# Changing a minibinder against a TPR-like protein

The target is a TPR-like protein from Agaricomycetes, possibly a single domain of it.

Target sequence: MSLLLPQGVFYHPHAVCGTLLDQYWPSLTTQMSTGWASSVTPQSSTTDPAEAEAMRCLEEGTVKLEEGDVHAAKSLYRRSNEIKKSASSLFNLGVTHYHLKEYDDAISAWKESIALQPSSPDTHTNLASAYIISPVSRPDLALHHLEIASSLSPEDPEIAFNHAAVLEATGKLEESLEKYKLSQQYGVDRASVHIRNVSAKILAKRAQETQKTGKAE

Starting binder sequence: MSEEERREEIALAVRIVFSEGKVEKLERLLRSGGLSPRTRRRVARELEAEKAELLESIRELRRRQRRRRR

Modelled complex:
Amino acid sequence: MSLLLPQGVFYHPHAVCGTLLDQYWPSLTTQMSTGWASSVTPQSSTTDPAEAEAMRCLEEGTVKLEEGDVHAAKSLYRRSNEIKKSASSLFNLGVTHYHLKEYDDAISAWKESIALQPSSPDTHTNLASAYIISPVSRPDLALHHLEIASSLSPEDPEIAFNHAAVLEATGKLEESLEKYKLSQQYGVDRASVHIRNVSAKILAKRAQETQKTGKAE
Amino acid sequence: MSEEERREEIALAVRIVFSEGKVEKLERLLRSGGLSPRTRRRVARELEAEKAELLESIRELRRRQRRRRR
């Protein structure tokens, strides 16, 4: 599991989101993604040796990442992308860059990934994390991507939690409280502490504003 | 304080919250069972390291906030 890596371990679940599902259904996922015309035959894709090799590299890269060999995973994801560029290979390549603290490269890979697949809440969430943790932090860009991720997955409690954290840190306390409450509603119990803390910050801010504006009573 | 100092404090605050989530997931993994003894030891070391980083991050944020009051 990616949890064996020194840092950024929990962002890997989005890179291997549904790892058990993806392991069991790689061909079903491909088939269902083209299912708009239900009679489309996938046999031509199974005869392409380059596509088969790209998929093999992608799958082996994930095995190496779960074993904790991030450098091997990065090489395999890069090779997969060189054979056949895809949103999935770019997403996973970005995860390996992020774990290696190569944040500019992670951002670059994830930006290419959303250019190919714009409606990926996980990619937007990962971009937000990279914009926060980079040596020159960009909280404005992080918040922008979290707004998109929340719009794409409004009931995802982990996205709501992360969105609330950036809102809180940038001073948008009322919006933060709303997002922490959504996160708690959908199953993130640790949000309760943050709801109390942000509520206290809101009350303190209102008390200070009342004192500064004076009271004509 | 400078724009750089403000950005660094924001990043630190967000990293603390993200780290809380990581600690929770590592603790859940250890409780769930099914890990080999070698893997369990690696996860336990990772958890202790993350807890130590979290505590230091909280201490650093408090130090920055105290300096601002001056």

The structures and binding effects below may be plausible, but all are computed and none measured.

## Round 1: What does E20L do?

The binder's E20, in helix 1, has no lasting contact with the target. Replacing it with leucine is predicted to impair binding, and the variant cannot be placed reliably. The contacts offer no explanation, though the lost negative charge may matter.

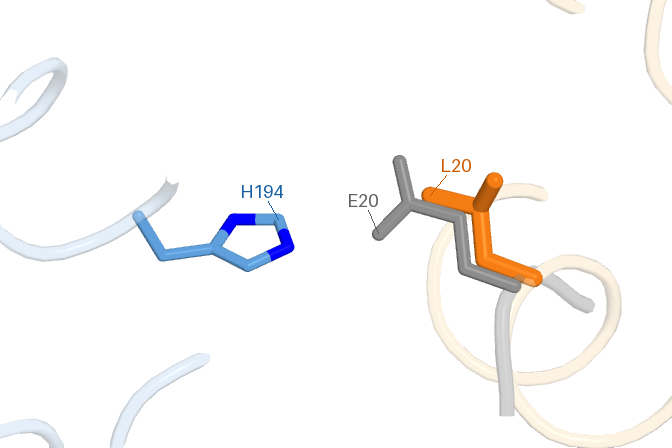
E20L overlaid on the earlier pose near target H194, with the old side chain gray, the new one orange and target residues blue. These views use one predicted model apiece and draw its polar contacts as dashes; a bond that most other predictions lack is treated as absent in the text.

## Round 2: How does E20Q fare?

Glutamine keeps roughly the shape of the same uninvolved glutamate but drops its charge. This is expected to hurt binding, and the pose is again uncertain. Since a close mimic does not substitute, the charge itself seems useful.

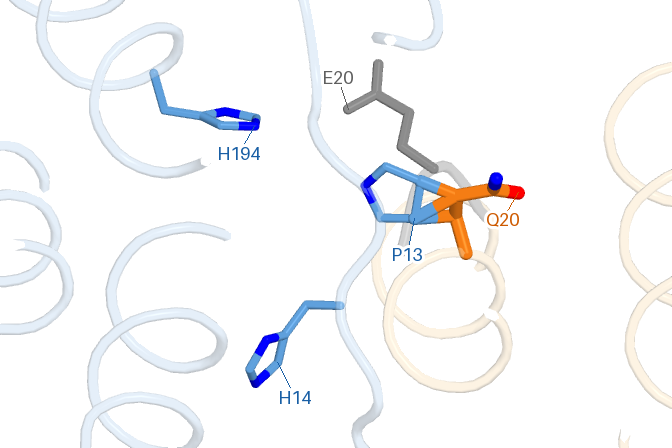
E20Q with target P13, H14 and H194.

## Round 3: What happens with F18S?

F18, in the binder's helix 1, rests against the target's Y11, S129 and N162. Serine here is predicted to diminish binding. No dependable pose emerges, probably because a small polar side chain cannot replace the ring's broad contact surface.

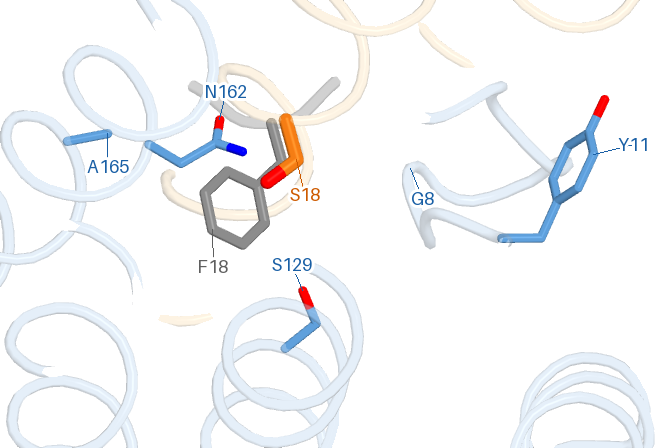
F18S with target Y11, S129 and N162.

## Round 4: What do R15Y, E20H and E46W do together?

The binder's R15 lies against the target's I133, while E20 and helix 2's E46 make no regular contact. The combination is predicted to impair binding and leaves the placement unresolved. Losing E20's charge again could be enough, but the effects cannot be separated.

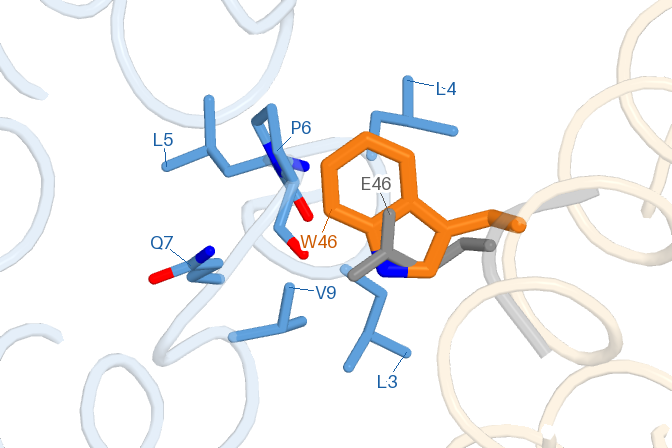
E46W overlaid on the earlier pose, with target L3 through Q7.

## Round 5: What comes of F18Y, L29V and E46Q?

Of these binder residues, only F18 consistently meets the target, at Y11, S129 and N162. Together the changes are expected to hurt, and no convincing complex results. Tyrosine's hydroxyl may fit poorly there, although either other change could be responsible.

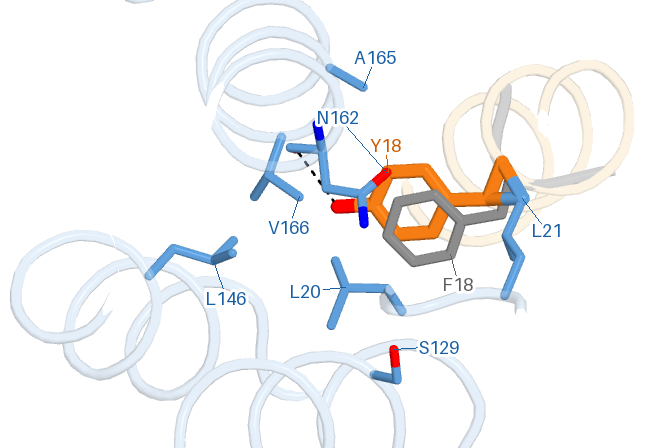
F18Y with target S129, N162, A165 and V166.

## Round 6: What is the effect of V17T?

The binder's V17 sits against the target's F161 and A165. With threonine, predicted binding stays about level. T17 keeps F161 but loses A165, and the shifted binder gives up F18's contact with target S129 and E24's salt bridge to target R190. Threonine's valine-like shape may explain the tolerance. The starting sequence remains the working design.

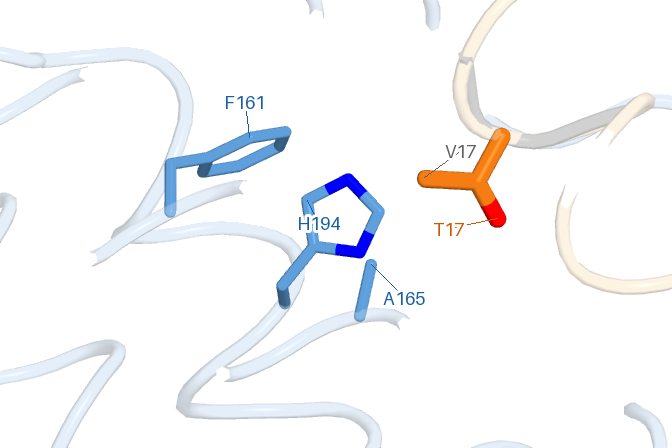
V17T with target F161, A165 and H194, the old binder overlaid on the new pose.

## Round 7: Where does K22R lead?

K22, in the binder's helix 1, has no steady partner on the target. Arginine is predicted to leave binding essentially unchanged. The pose moves, but R22 finds no partner either, consistent with a swap that keeps the charge. K22 stays.

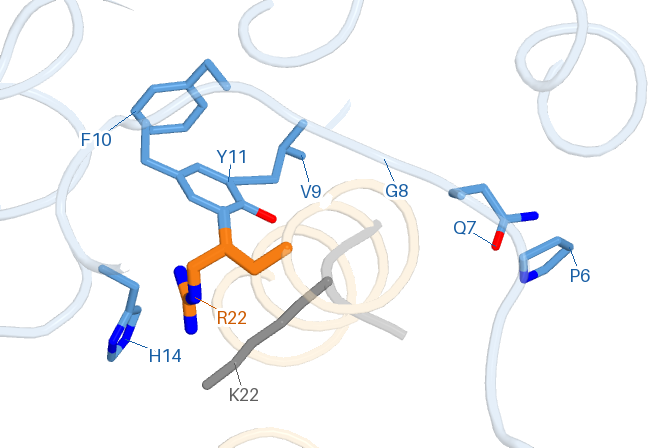
K22R with target Q7, F10 and Y11.

## Round 8: How does G21H play out?

The binder's G21, in helix 1, only grazes the target's F10. Histidine is predicted to improve binding greatly, and G21H enters the working design.

H21 hydrogen-bonds to the target's E158 and leans on its F161. As the binder repositions, its E20 forms a salt bridge with target R190 and its K25 with target E158. Binder E24 now rests against R190, while F18 leaves target S129. A ring that can both cover a surface and donate a hydrogen bond probably fills space that glycine leaves empty, helping its charged neighbors pair up.

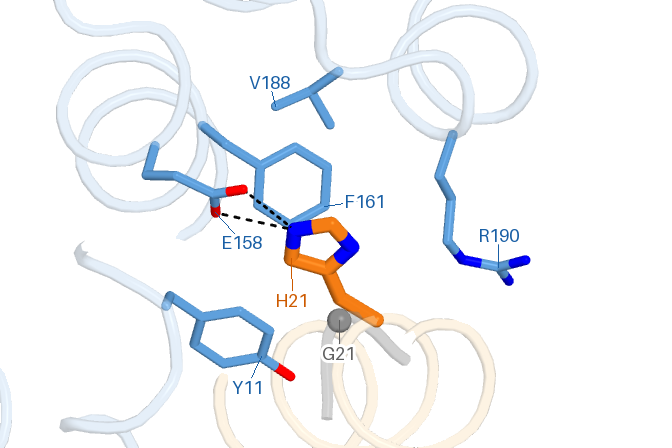
G21H with target E158, F161, V188 and R190.

## Round 9: What follows from E53G?

E53, in the binder's helix 2, just brushes the target's K101. Glycine makes little predicted difference to binding and is not adopted. G53 has no stable contact, and in the adjusted pose binder F18 reaches target L20. The original contact was probably too marginal to matter.

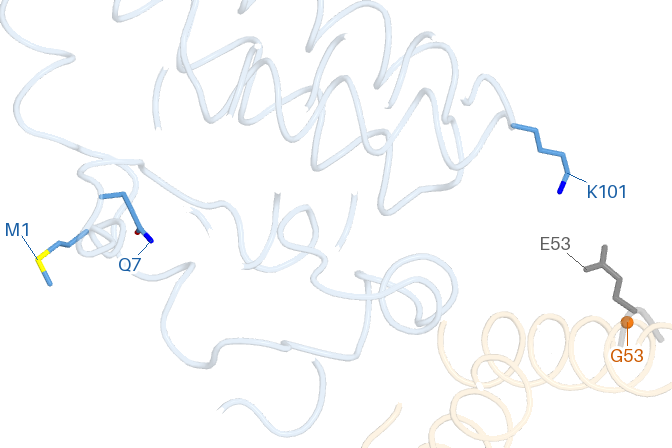
E53G with target M1, Q7 and K101.

## Round 10: How do E20R, H21A and K25E fare together?

The binder's E20 pairs with the target's R190, K25 pairs with its E158, and H21 engages its E158 and F161. These changes are predicted to diminish binding sharply, with no trustworthy pose. Both reversals would bring like charges together, and alanine offers neither ring nor side-chain hydrogen bond, so any of them could contribute.

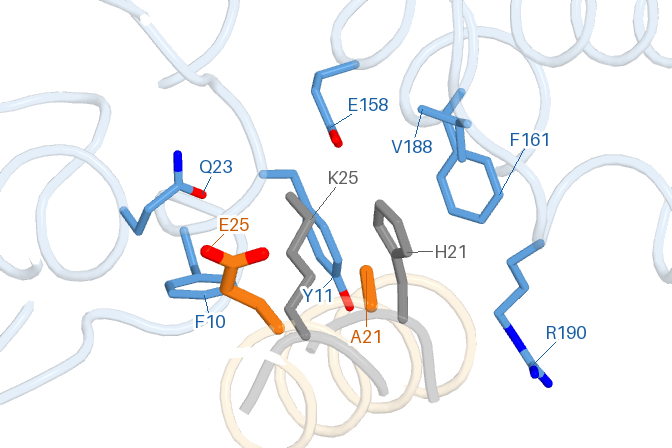
K25E and H21A overlaid on the earlier pose, with target E158, F161 and R190.

## Round 11: What about I10R, V17T and H21P?

Binder I10 contacts the target's P139, A169 and T170, and V17 its F161, A165 and H194. H21 meets target E158 and F161. The set is expected to hurt badly, leaving the binder's position in doubt. V17T alone was tolerated earlier, so suspicion falls on arginine in a largely nonpolar patch and on proline, which removes the histidine and may distort the helix.

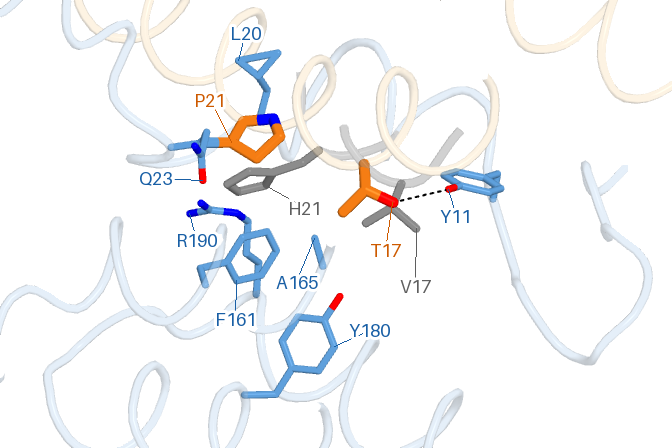
H21P and V17T with target F161, A165 and R190.

## Round 12: What does V14A do?

The binder's V14 nestles against the target's I132 and V166. Alanine is predicted to impair binding severely. A14 retains only I132. The binder shifts so that F18 gains target S129 and I132, but V17 loses target H194 and E20 loses its bridge to R190. Valine's bulk apparently fills this hydrophobic spot and holds the helix in register.

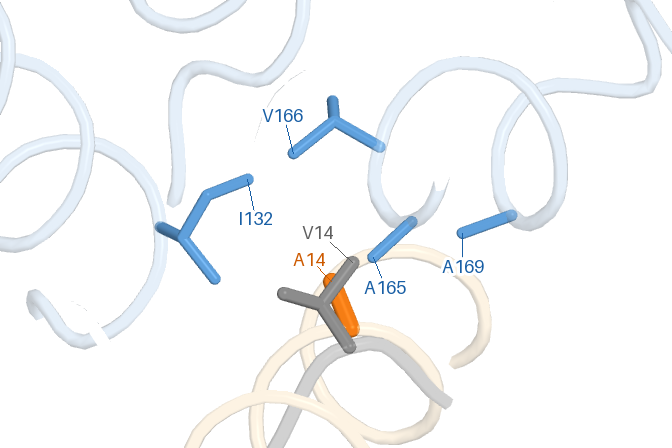
V14A with target I132, A165, V166 and A169.

## Round 13: What happens with R7D?

R7, early in the binder's helix 1, lies against the target's P139. With aspartate, binding is expected to be much the same, so R7 is kept. D7 still meets P139 and adds a backbone hydrogen bond with target S137, while binder A11 moves onto target I132. New contacts evidently need not bring a gain, and this position seems tolerant of either charge.

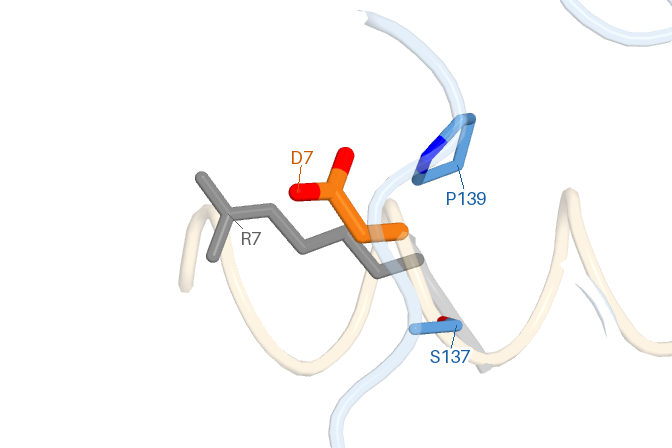
R7D with target S137 and P139.

## Round 14: What comes of F18Y, E24R and A49L?

Binder F18 now contacts the target's N162 and A165, E24 lies along its R190, and helix 2's A49 has no regular partner. The trio is predicted to diminish binding heavily and yields no reliable placement. R24 could repel R190, and tyrosine may crowd the site at 18, but neither is tested alone.

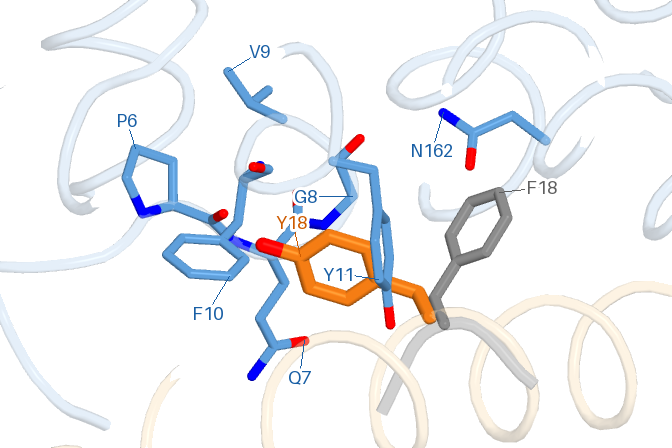
F18Y overlaid on the earlier pose, with target F10, Y11 and N162.

## Round 15: What do E8R, R15L and T39E do together?

Binder R15 touches the target's I133, whereas E8 in helix 1 and T39 in helix 2 have no steady contacts. The combination is predicted to boost binding, and all three join the working design.

L15 covers both target I132 and I133, and binder A11 settles against I132. R8 only skims target S137, and E39 has no lasting partner. Leucine is a natural match for these isoleucines, but no variant isolates its contribution.

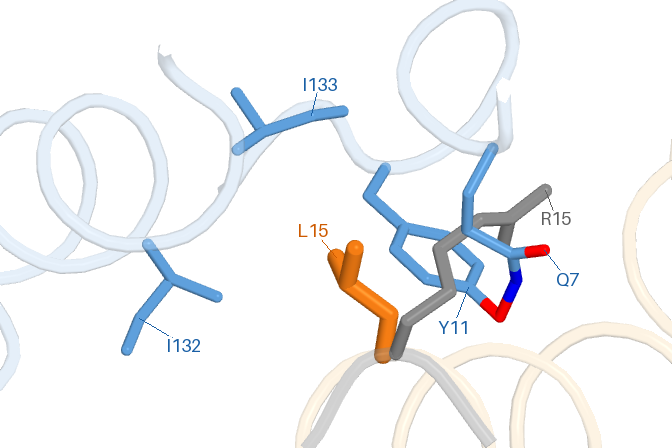
R15L with target I132 and I133.

## Round 16: How does L29K fare?

L29, in the binder's helix 1, makes glancing contact with the target's L20. Lysine is predicted to have almost no effect on binding and is not retained. The pose shifts and K29 makes no steady contact, suggesting a peripheral position.

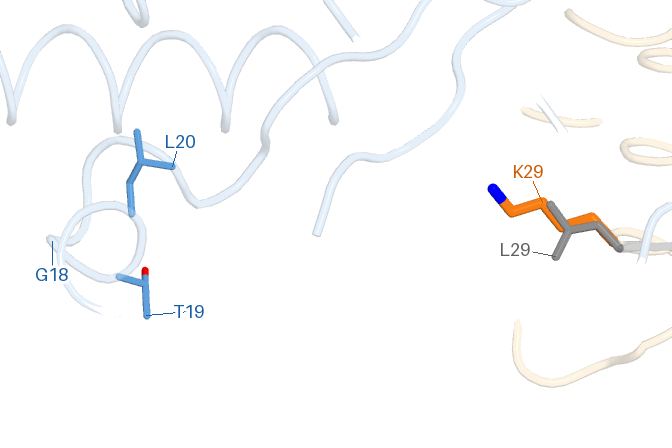
L29K with target G18, T19 and L20.

## Round 17: What is the effect of S19T?

The binder's S19 lightly touches the target's Q7. Threonine is expected to hurt binding. The binder moves and T19 has no consistent partner. So faint a lost contact hardly explains the result, though threonine's branched side chain may suit the helix less well.

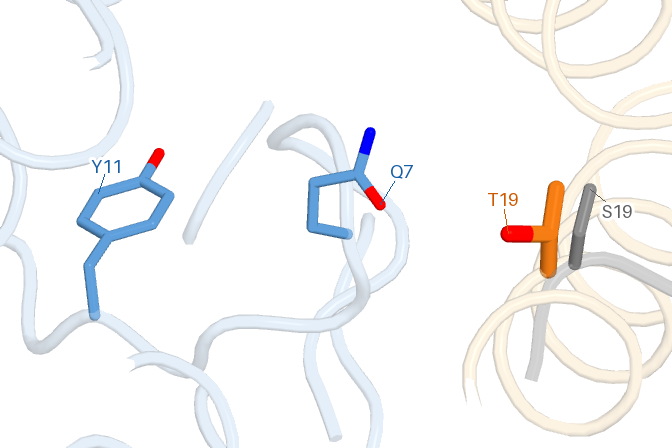
S19T with target Q7 and Y11.

## Round 18: What does K22R do in the present working design?

Binder K22 now grazes the target's Y24. This time arginine is predicted to impair binding. R22 holds no contact in the shifted pose, which leaves the cause unclear. Compared with round 7, this suggests that a change's effect depends on the surrounding design.

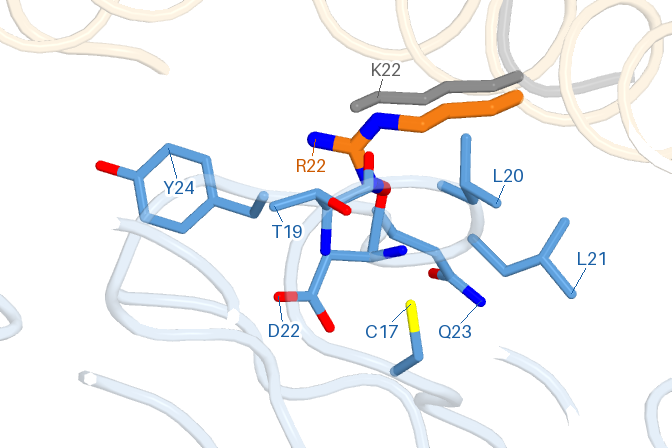
K22R with target L20, D22 and Y24.

## The resulting design

The best design carries E8R, R15L, G21H and T39E. It has a confidently modelled interface and is predicted to bind far better than the starting sequence.

Final sequence: MSEEERRREIALAVLIVFSEHKVEKLERLLRSGGLSPRERRRVARELEAEKAELLESIRELRRRQRRRRR

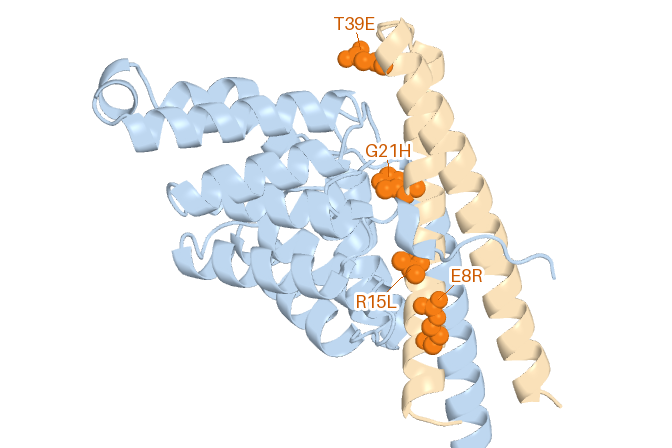
The final complex, with the target pale blue, the binder pale orange and side chains that differ from the start as orange spheres.

## What this target wants

The predictions favor a hydrophobic face on the binder's helix 1. I10 meets target P139 and A169, V14 fills the space at target I132 and V166, and F18 covers target N162 and A165. V17 lies against target F161, A165 and H194, though threonine is tolerated in the starting design. Leucine at 15 fits target I132 and I133, with evidence only from a combined change.

Further along, they favor histidine at 21 against target E158 and F161, the largest predicted gain. Around it, acidic binder residues at 20 and 24 suit target R190, and lysine at 25 suits target E158.

They disfavor shrinking V14 or F18, removing E20's charge, and introducing S19T or K22R into the final design. Combinations that reverse the charges around H21, replace that histidine or put tyrosine at 18 also fare poorly. Binder positions 7, 29 and 53 appear more forgiving, with little predicted effect from the changes tried.